The target is small ribosomal subunit protein bS6, from the PVC group.

Target sequence: MNKYEALIIFREDLKDTDWETAVAAVESEIQRLDGSVSSTTRLGKREFARPLQKQLSGHYGLMAFELAGDKVAPLLARLKLDERVFRVQVVTAPPVPSAPLAPKQEMAKVEEEEEEDDGVSE

Starting minibinder sequence: SPRARRIIRVLSNVYERYKDSMSDNQKSYLLSLIKMAKEADNDDVIQGVDDDDEIEEMMLVILEAYQ

All structures and binding changes here are a computational model's predictions, not experimental observations.

## Variant 1

In the binder, Leu33 rests on the target's Val91 and Pro94, Asp53 forms a salt bridge with its Arg50, and Ile62 touches its Leu7. What does L33R+D53S+I62E do?

Prediction: It is expected to hurt binding, so the parent sequence stays. Arg33 trades Pro94 for hydrogen bonds to the target's Thr92, while binder Asp44 and Val45 lose their backbone bonds to that residue. Ser53 drops the salt bridge, and Glu62 sits near the target's like-charged Glu5. Any of these could contribute.

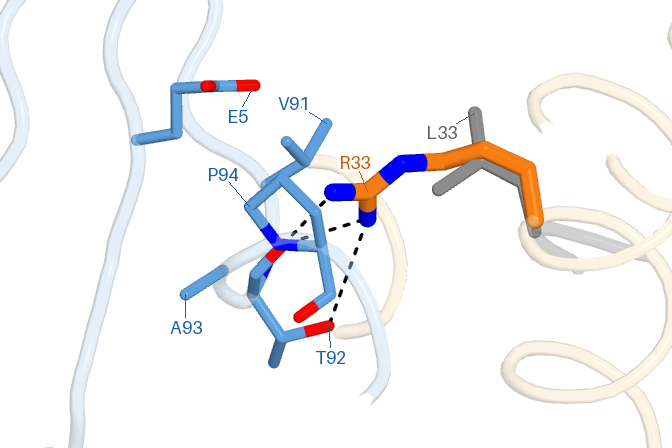
L33R near target Val91, Thr92 and Pro94, with the old side chain gray (overlaid on the new pose), the new one orange and target residues blue. In every panel, a dashed line is a polar contact in that particular model; some don't hold up in repeat predictions, and the text doesn't count them.

## Variant 2

Binder Ala65, in the third helix, only grazes the target's Leu62. How does A65I fare?

Prediction: No real change is expected, and the mutation is not kept. Ile65 reaches the target's Leu43 and Leu62, but this extra hydrophobic contact seems to add little.

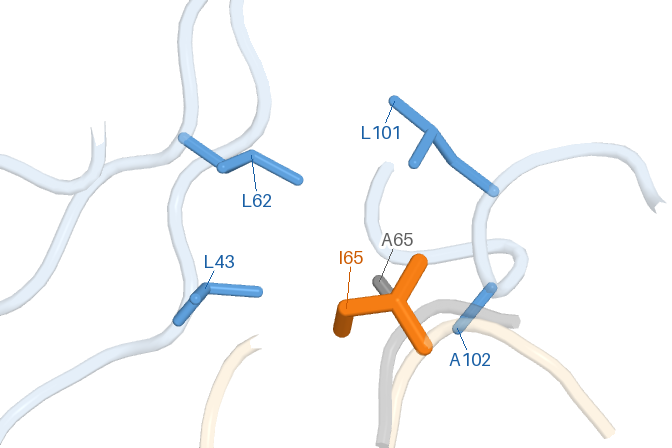
A65I with target Leu43, Leu62 and Leu101.

## Variant 3

Binder Ser32 lies against the target's Pro94, Glu57 contacts its Phe48 and hydrogen-bonds to the Ala49 backbone, and Ala65 skims its Leu62. What follows from S32N+E57Q+A65I?

Prediction: Binding is expected to stay much the same, and the parent sequence stands. Asn32 hardly meets Pro94, Gln57 keeps only a contact with Ala49, and Ile65 again reaches Leu43 and Leu62. These changes may be minor, or they may cancel.

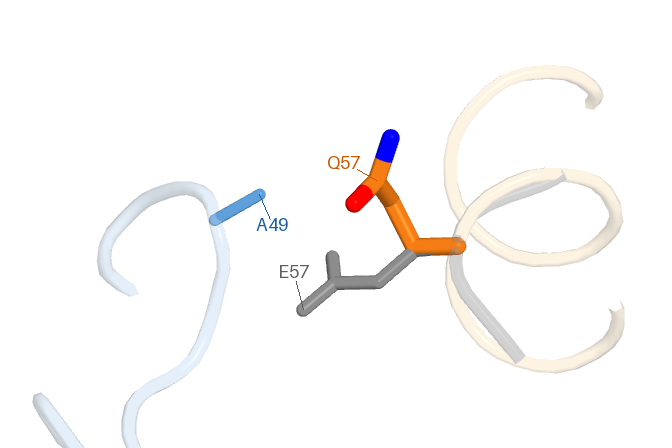
E57Q beside target Ala49, with the old binder overlaid on the new pose.

## Variant 4

Binder Ser32 touches the target's Pro94, Glu64 pairs with its Arg46, and the terminal Gln67 has no lasting partner. What is the effect of S32P+E64I+Q67N?

Prediction: The set is expected neither to help nor to hurt, and is left behind. Pro32 still meets Pro94 and Asn67 remains free. Ile64 gives up the salt bridge, while binder Tyr29 and Met59 pick up the target's Val91. Either the bridge matters little or the new packing offsets its loss.

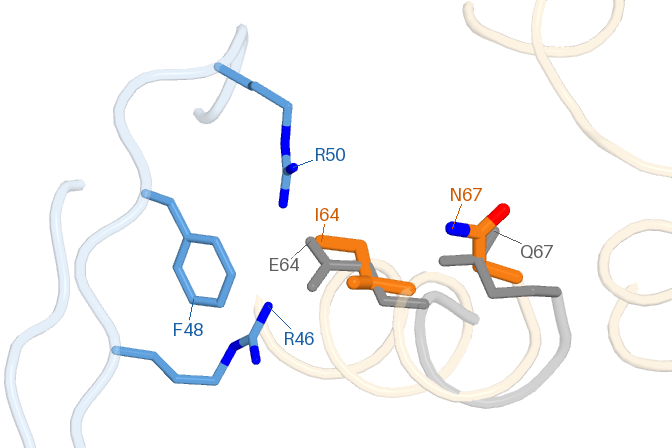
E64I+Q67N with target Arg46, Phe48 and Arg50, the old binder overlaid on the new pose.

## Variant 5

Binder Leu33 covers the target's Val91 and Pro94. In the nearby binder loop, Val45 bonds backbone to backbone with target Thr92, and Ile46 leans on target Gln89. Does L33M+V45I+I46L make a difference?

Prediction: Little difference is expected, so the parent sequence is unchanged. Met33 and Ile45 preserve the old contacts, and Leu46 adds Val91. Binder Ile62 also reaches Val91, and Asp51 pairs with target Arg50. The swaps probably pass because they conserve hydrophobic character and the backbone bond.

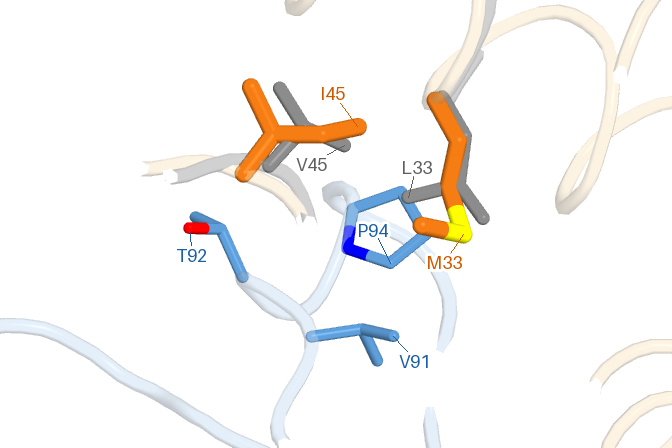
L33M+V45I with target Val91, Thr92 and Pro94.

## Variant 6

Binder Asp44 makes a backbone hydrogen bond to the target's Thr92, Glu57 meets its Phe48 and Ala49, and Met58 spans its Leu7, Ile9, Arg87, Val88 and Gln89. What happens with D44K+E57Q+M58L?

Prediction: This combination is expected to help, and it becomes the parent sequence. Lys44 keeps the backbone bond. Gln57 now hydrogen-bonds to target Gln53 and touches Leu56, while Leu58 settles among target Leu7, Leu56, Tyr60 and Gln89. Binder Glu54 reaches Leu56 too, suggesting that the third helix seats better against this hydrophobic patch. No single mutation can be credited, and E57Q brought no net gain with its partners in variant 3.

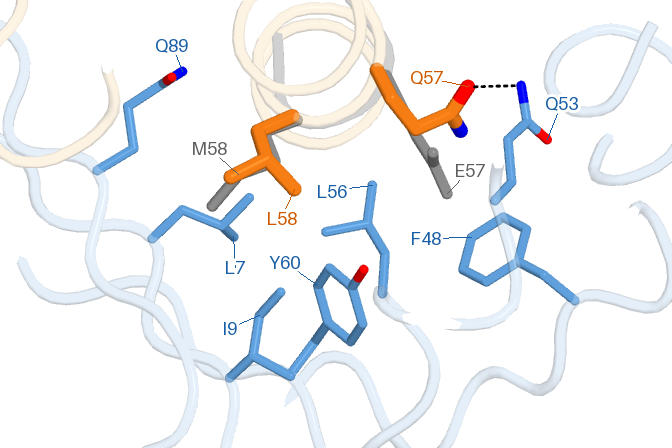
M58L+E57Q among target Leu7, Gln53, Leu56, Tyr60 and Gln89.

## Variant 7

Binder Ile55 brushes the target's Gln89, Gln57 engages its Gln53 and Leu56, and Ile62 sits on its Leu7. Where does I55G+Q57S+I62W lead?

Prediction: It is expected to hurt badly and is discarded. Trp62 spreads across target Glu5, Ala6, Leu7, Leu62, Gln89 and Val91, but the binder moves. Ser57 touches target Leu52 instead of its former partners, binder Glu54 and Leu58 leave Leu56, and Leu58 also leaves Tyr60. The large ring may pry the helix out of place, and Gly55, still only brushing Gln89, may destabilize it.

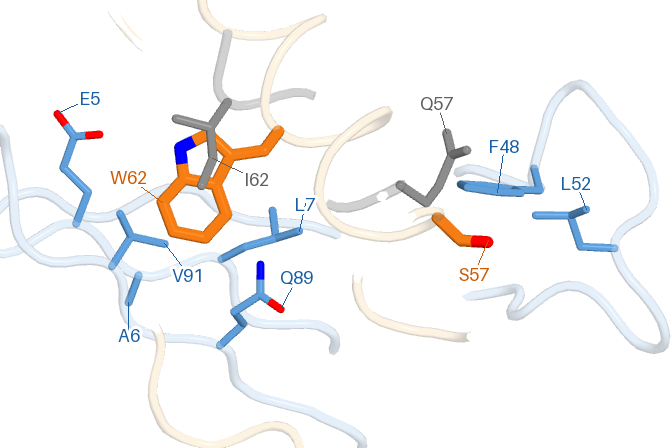
I62W+Q57S with target Glu5, Leu7, Leu52, Gln89 and Val91.

## Variant 8

Binder Leu33 contacts the target's Val91 and Pro94, Gln47 lies on its Val72 while pairing with the Val90 backbone, and Gln67 is unengaged. How does L33M+Q47A+Q67I compare?

Prediction: The mutations are expected to hurt and are not retained. Met33 holds the same contacts and Ile67 finds none. Ala47 keeps the backbone bond but cannot reach Val72. Binder Lys44 loses its Thr92 bond and Leu58 loses Tyr60, while target Arg50 gains both an attractive neighbor, binder Glu56, and a repulsive one, binder Arg17. Since variant 5 tolerates L33M, the shorter side chain at 47 is a plausible, unproven cause.

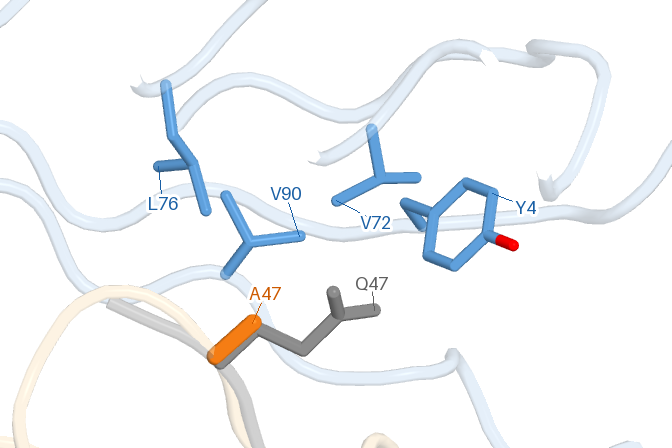
Q47A with target Val72, Leu76 and Val90.

## Variant 9

Binder Met36, in the second helix, lies over the target's Thr92 and Pro94. What about M36L?

Prediction: Essentially no change is expected, and Met36 stays. Leu36 holds Pro94 but lets go of Thr92, which suggests that this side-chain contact with Thr92 is dispensable.

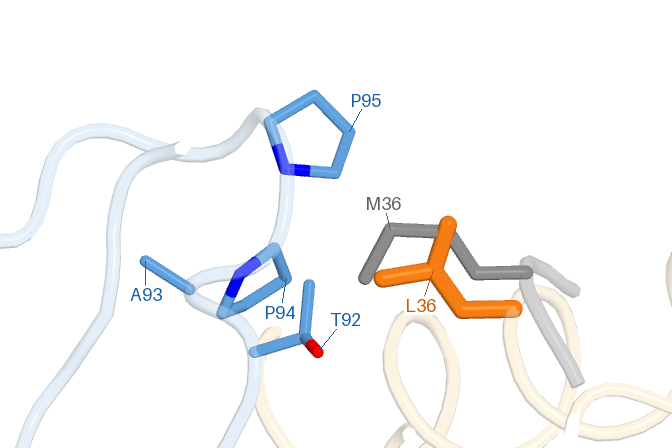
M36L beside target Thr92 and Pro94.

## Variant 10

Binder Gly48, in the loop, makes only glancing contact with the target's Leu76, Lys80 and Val88. What does G48E bring?

Prediction: Expected to hurt, it is set aside. Glu48 contacts Leu76 and forms a salt bridge with Lys80, yet the binder repositions: its Glu54 loses target Leu56 and its Leu58 loses Tyr60. The loop may need glycine's small size or backbone freedom more than a new charge pair.

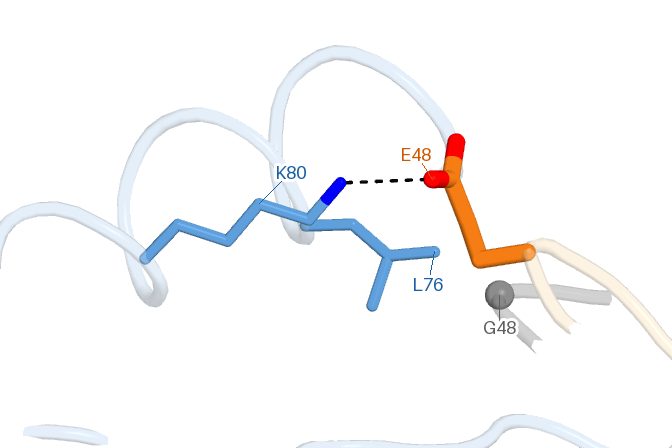
G48E with target Leu76 and Lys80, the old binder overlaid on the new pose.

## Variant 11

Binder Ser28 has no regular partner, Val61 nestles among the target's Leu7, Arg46 and Tyr60, and Ile62 also touches Leu7. What results from S28A+V61Y+I62Y?

Prediction: It is expected to hurt severely, so the parent sequence remains. Ala28 stays free. Tyr61 leaves Leu7 and hydrogen-bonds to the target's Glu47 backbone, while Tyr62 meets target Glu5, Leu7 and Leu62. The binder slides, with its Glu54 and Leu58 losing Leu56 and its Tyr29 no longer resting on Glu5. As in variant 7, aromatic bulk here probably displaces the helix.

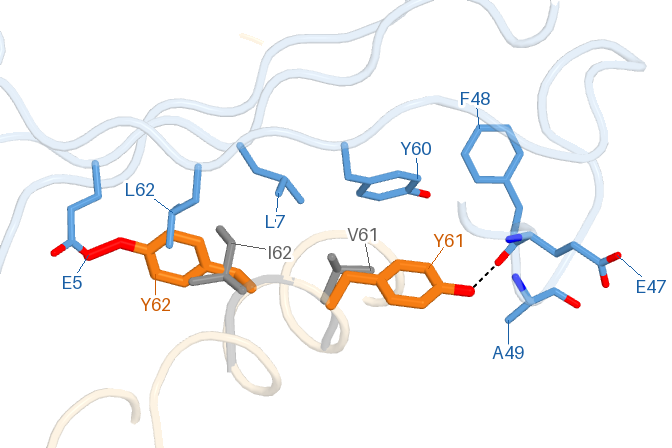
I62Y+V61Y near target Glu5, Leu7, Glu47 and Tyr60, the old binder overlaid on the new pose.

## Variant 12

Binder Leu33 sits against the target's Val91 and Pro94. Binder Glu54 hydrogen-bonds to target Gln55, touches Leu56 and pairs with Arg87, while binder Leu60 has no consistent target contact. How does L33Q+E54S+L60E turn out?

Prediction: This set is expected to hurt a great deal and is dropped. Gln33 exchanges its hydrophobic contacts for a bond to the target's Thr92 backbone, Ser54 keeps only a hydrogen bond to Arg87, and Glu60 finds no partner. Binder Leu58 also loses Leu56 and Tyr60. Giving up both nonpolar packing and a salt bridge is a likely explanation, though their shares are unknown.

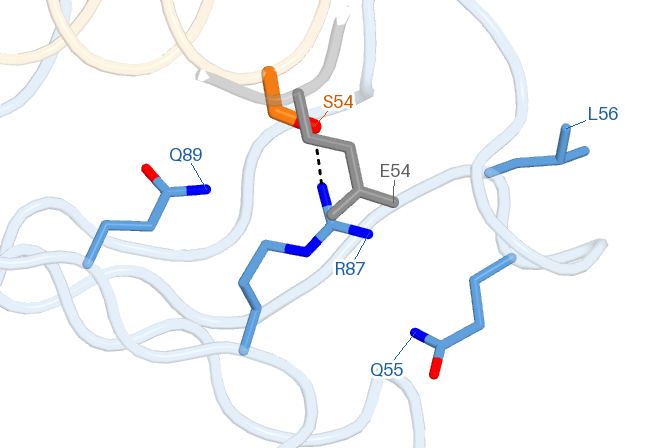
E54S with target Gln55, Leu56 and Arg87.

## Variant 13

Binder Ile62 rests against Leu7, on one of the target's strands. What does I62R do alone?

Prediction: The mutation is expected to help and joins the parent sequence. Arg62 keeps Leu7, adds target Val91, and hydrogen-bonds to the backbones of target Glu5 and Gln89 and to the Gln89 side chain. Its slender, flexible stem seems to supply packing while its tip reaches polar groups. That would fit the setbacks in variants carrying acidic Glu or bulky Trp and Tyr here.

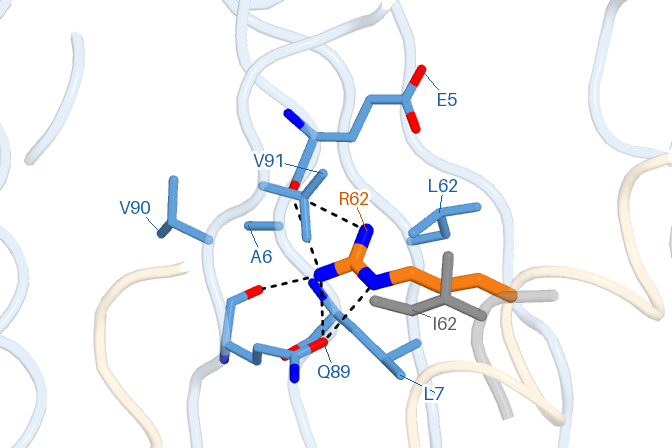
I62R among target Glu5, Leu7, Gln89 and Val91.

## Variant 14

Binder Ser28 skims the target's Val96, Asp41 has no firm partner, and Ala65 lightly meets target Leu62 and Leu101. What comes of S28L+D41E+A65I?

Prediction: Together they are expected to hurt, and none is kept. Leu28 lies on Val96, Glu41 stays unengaged, and Ile65 contacts target Leu43 and Leu62. Binder Asp53 gains target Arg50 and Leu58 gains Ile9, but Glu54 and Gln57 lose Leu56, and Leu58 loses Tyr60. Those losses may outweigh the gains.

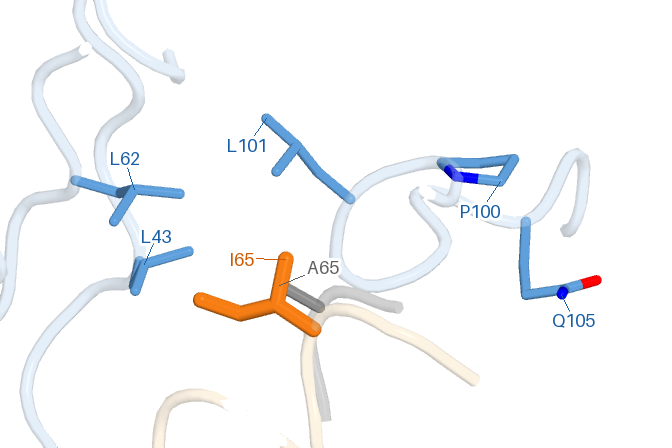
A65I with target Leu43, Leu62 and Leu101.

## Variant 15

Binder Arg17, in the first helix, has no stable target contact, Ser28 grazes the target's Val96, and Ala65 grazes its Leu62 and Leu101. What is the effect of R17K+S28L+A65I?

Prediction: The parent sequence stays, because this variant is expected to hurt. Lys17 remains free, Leu28 meets Val96 and Ile65 meets Leu62. Binder Glu54 lies closer against target Arg87, while Val61 loses Arg46. These small rearrangements do not clearly explain the result.

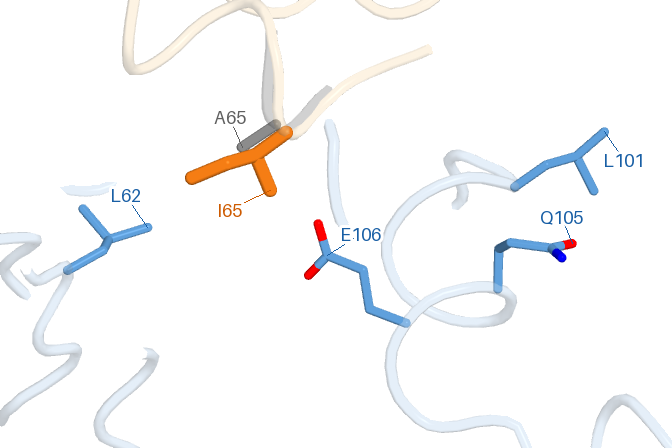
A65I near target Leu62, Leu101 and Gln105.

## Variant 16

Binder Ser28, in the second helix, just reaches the target's Val96. How does S28L fare by itself?

Prediction: It is expected to hurt and is not adopted. Leu28 makes fuller contact with Val96, but the binder's placement changes: its Glu54 and Gln57 come off target Leu56, and its Leu58 comes off Tyr60. Leucine here could thus account for the declines in variants 14 and 15, although variant 15 keeps these contacts, leaving the mechanism uncertain.

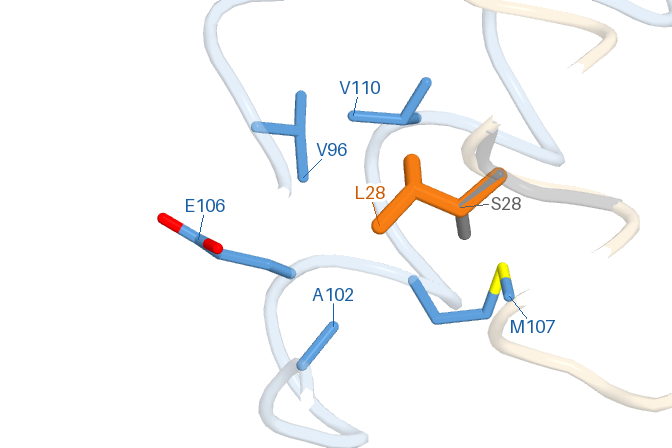
S28L near target Val96, Ala102 and Met107, the old binder overlaid on the new pose.

## Variant 17

Binder Tyr18 and Leu60 make no lasting target contact, and Ala65 brushes the target's Leu62 and Leu101. What happens with Y18S+L60N+A65T?

Prediction: Binding is expected to be hurt, and the parent sequence holds. Ser18 and Asn60 remain unengaged, while Thr65 touches target Leu43 and Leu62. The binder moves, with Glu54 and Gln57 trading target Leu56 for Leu52 and Ala49 respectively, and Leu58 losing Tyr60. Tyr18 and Leu60 may support the binder's own fold, though neither is tested alone.

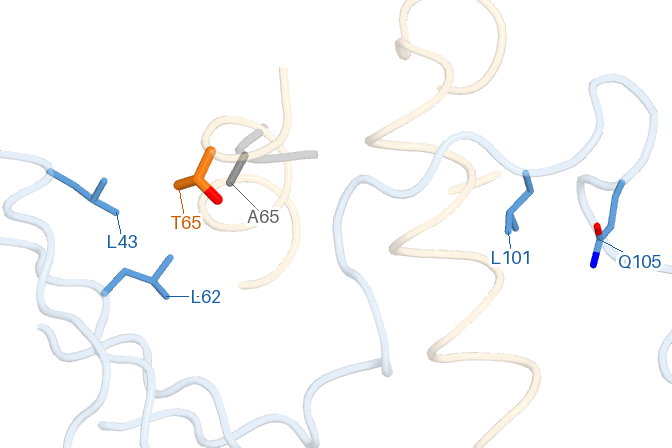
A65T with target Leu43, Leu62 and Leu101.

## Variant 18

Binder Ser28 lightly touches the target's Val96, Ser32 lies on its Pro94, and Ala65 skims its Leu62 and Leu101. What does S28E+S32N+A65I do?

Prediction: The combination is expected to hurt and is not carried forward. Glu28 has no partner, Asn32 moves to target Pro95, and Ile65 contacts target Leu43, Leu62 and Leu101. The third helix loses the same Leu56 and Tyr60 contacts as in variant 14. Variant 3 tolerates S32N and A65I in an earlier parent sequence, which tentatively points to Glu28.

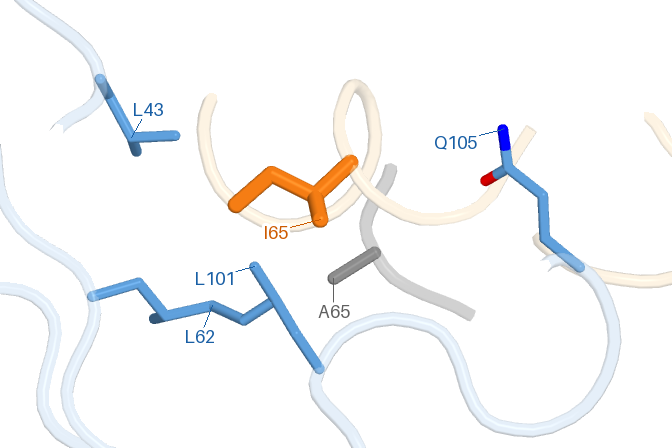
A65I among target Leu43, Leu62 and Leu101.

## What the target wants

The best design is variant 13, which carries D44K+E57Q+M58L+I62R. It is predicted to bind far better than the starting design, with a confidently modelled interface.

Final sequence: SPRARRIIRVLSNVYERYKDSMSDNQKSYLLSLIKMAKEADNDKVIQGVDDDDEIEQLMLVRLEAYQ

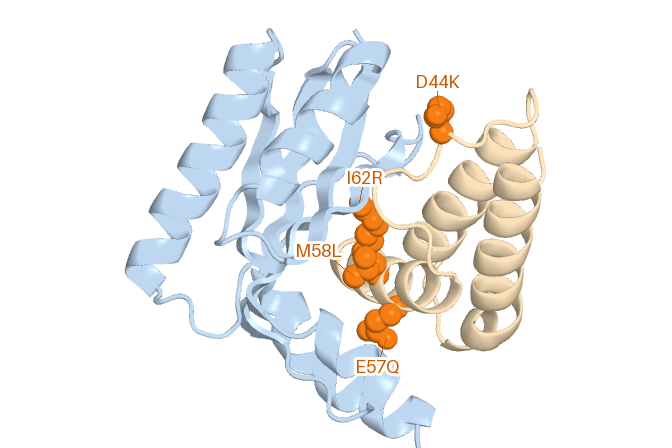
The final complex, with the target pale blue, the binder pale orange and the side chains that differ from the start as orange spheres.

The predictions favor a third helix seated on the target's Leu7, Leu56 and Tyr60. Binder Leu58 and Val61 provide compact hydrophobic side chains, Gln57 covers Leu56, and Glu54 touches it while pairing with target Arg87. At binder position 62 they favor arginine, which both packs and hydrogen-bonds, the only gain traced to a single mutation.

They also favor keeping the binder loop's backbone bonds, from Lys44 and Val45 to target Thr92 and from Gln47 to Val90, with glycine at 48. The second helix should offer hydrophobic side chains at 33 and 36 to the target's Pro94 region, while binder Tyr29 and Tyr66 hydrogen-bond to target Glu5.

The predictions argue against glutamate at binder position 48 and leucine at 28. From combined mutations, and so less firmly, they disfavor aromatic rings at 61 and 62, an acid at 62, polar residues at 33, and shorter side chains at 47 and 54. Extra bulk at 65 brings no predicted benefit, and new contacts elsewhere tend not to pay when the helix loses its hold on target Leu56 and Tyr60.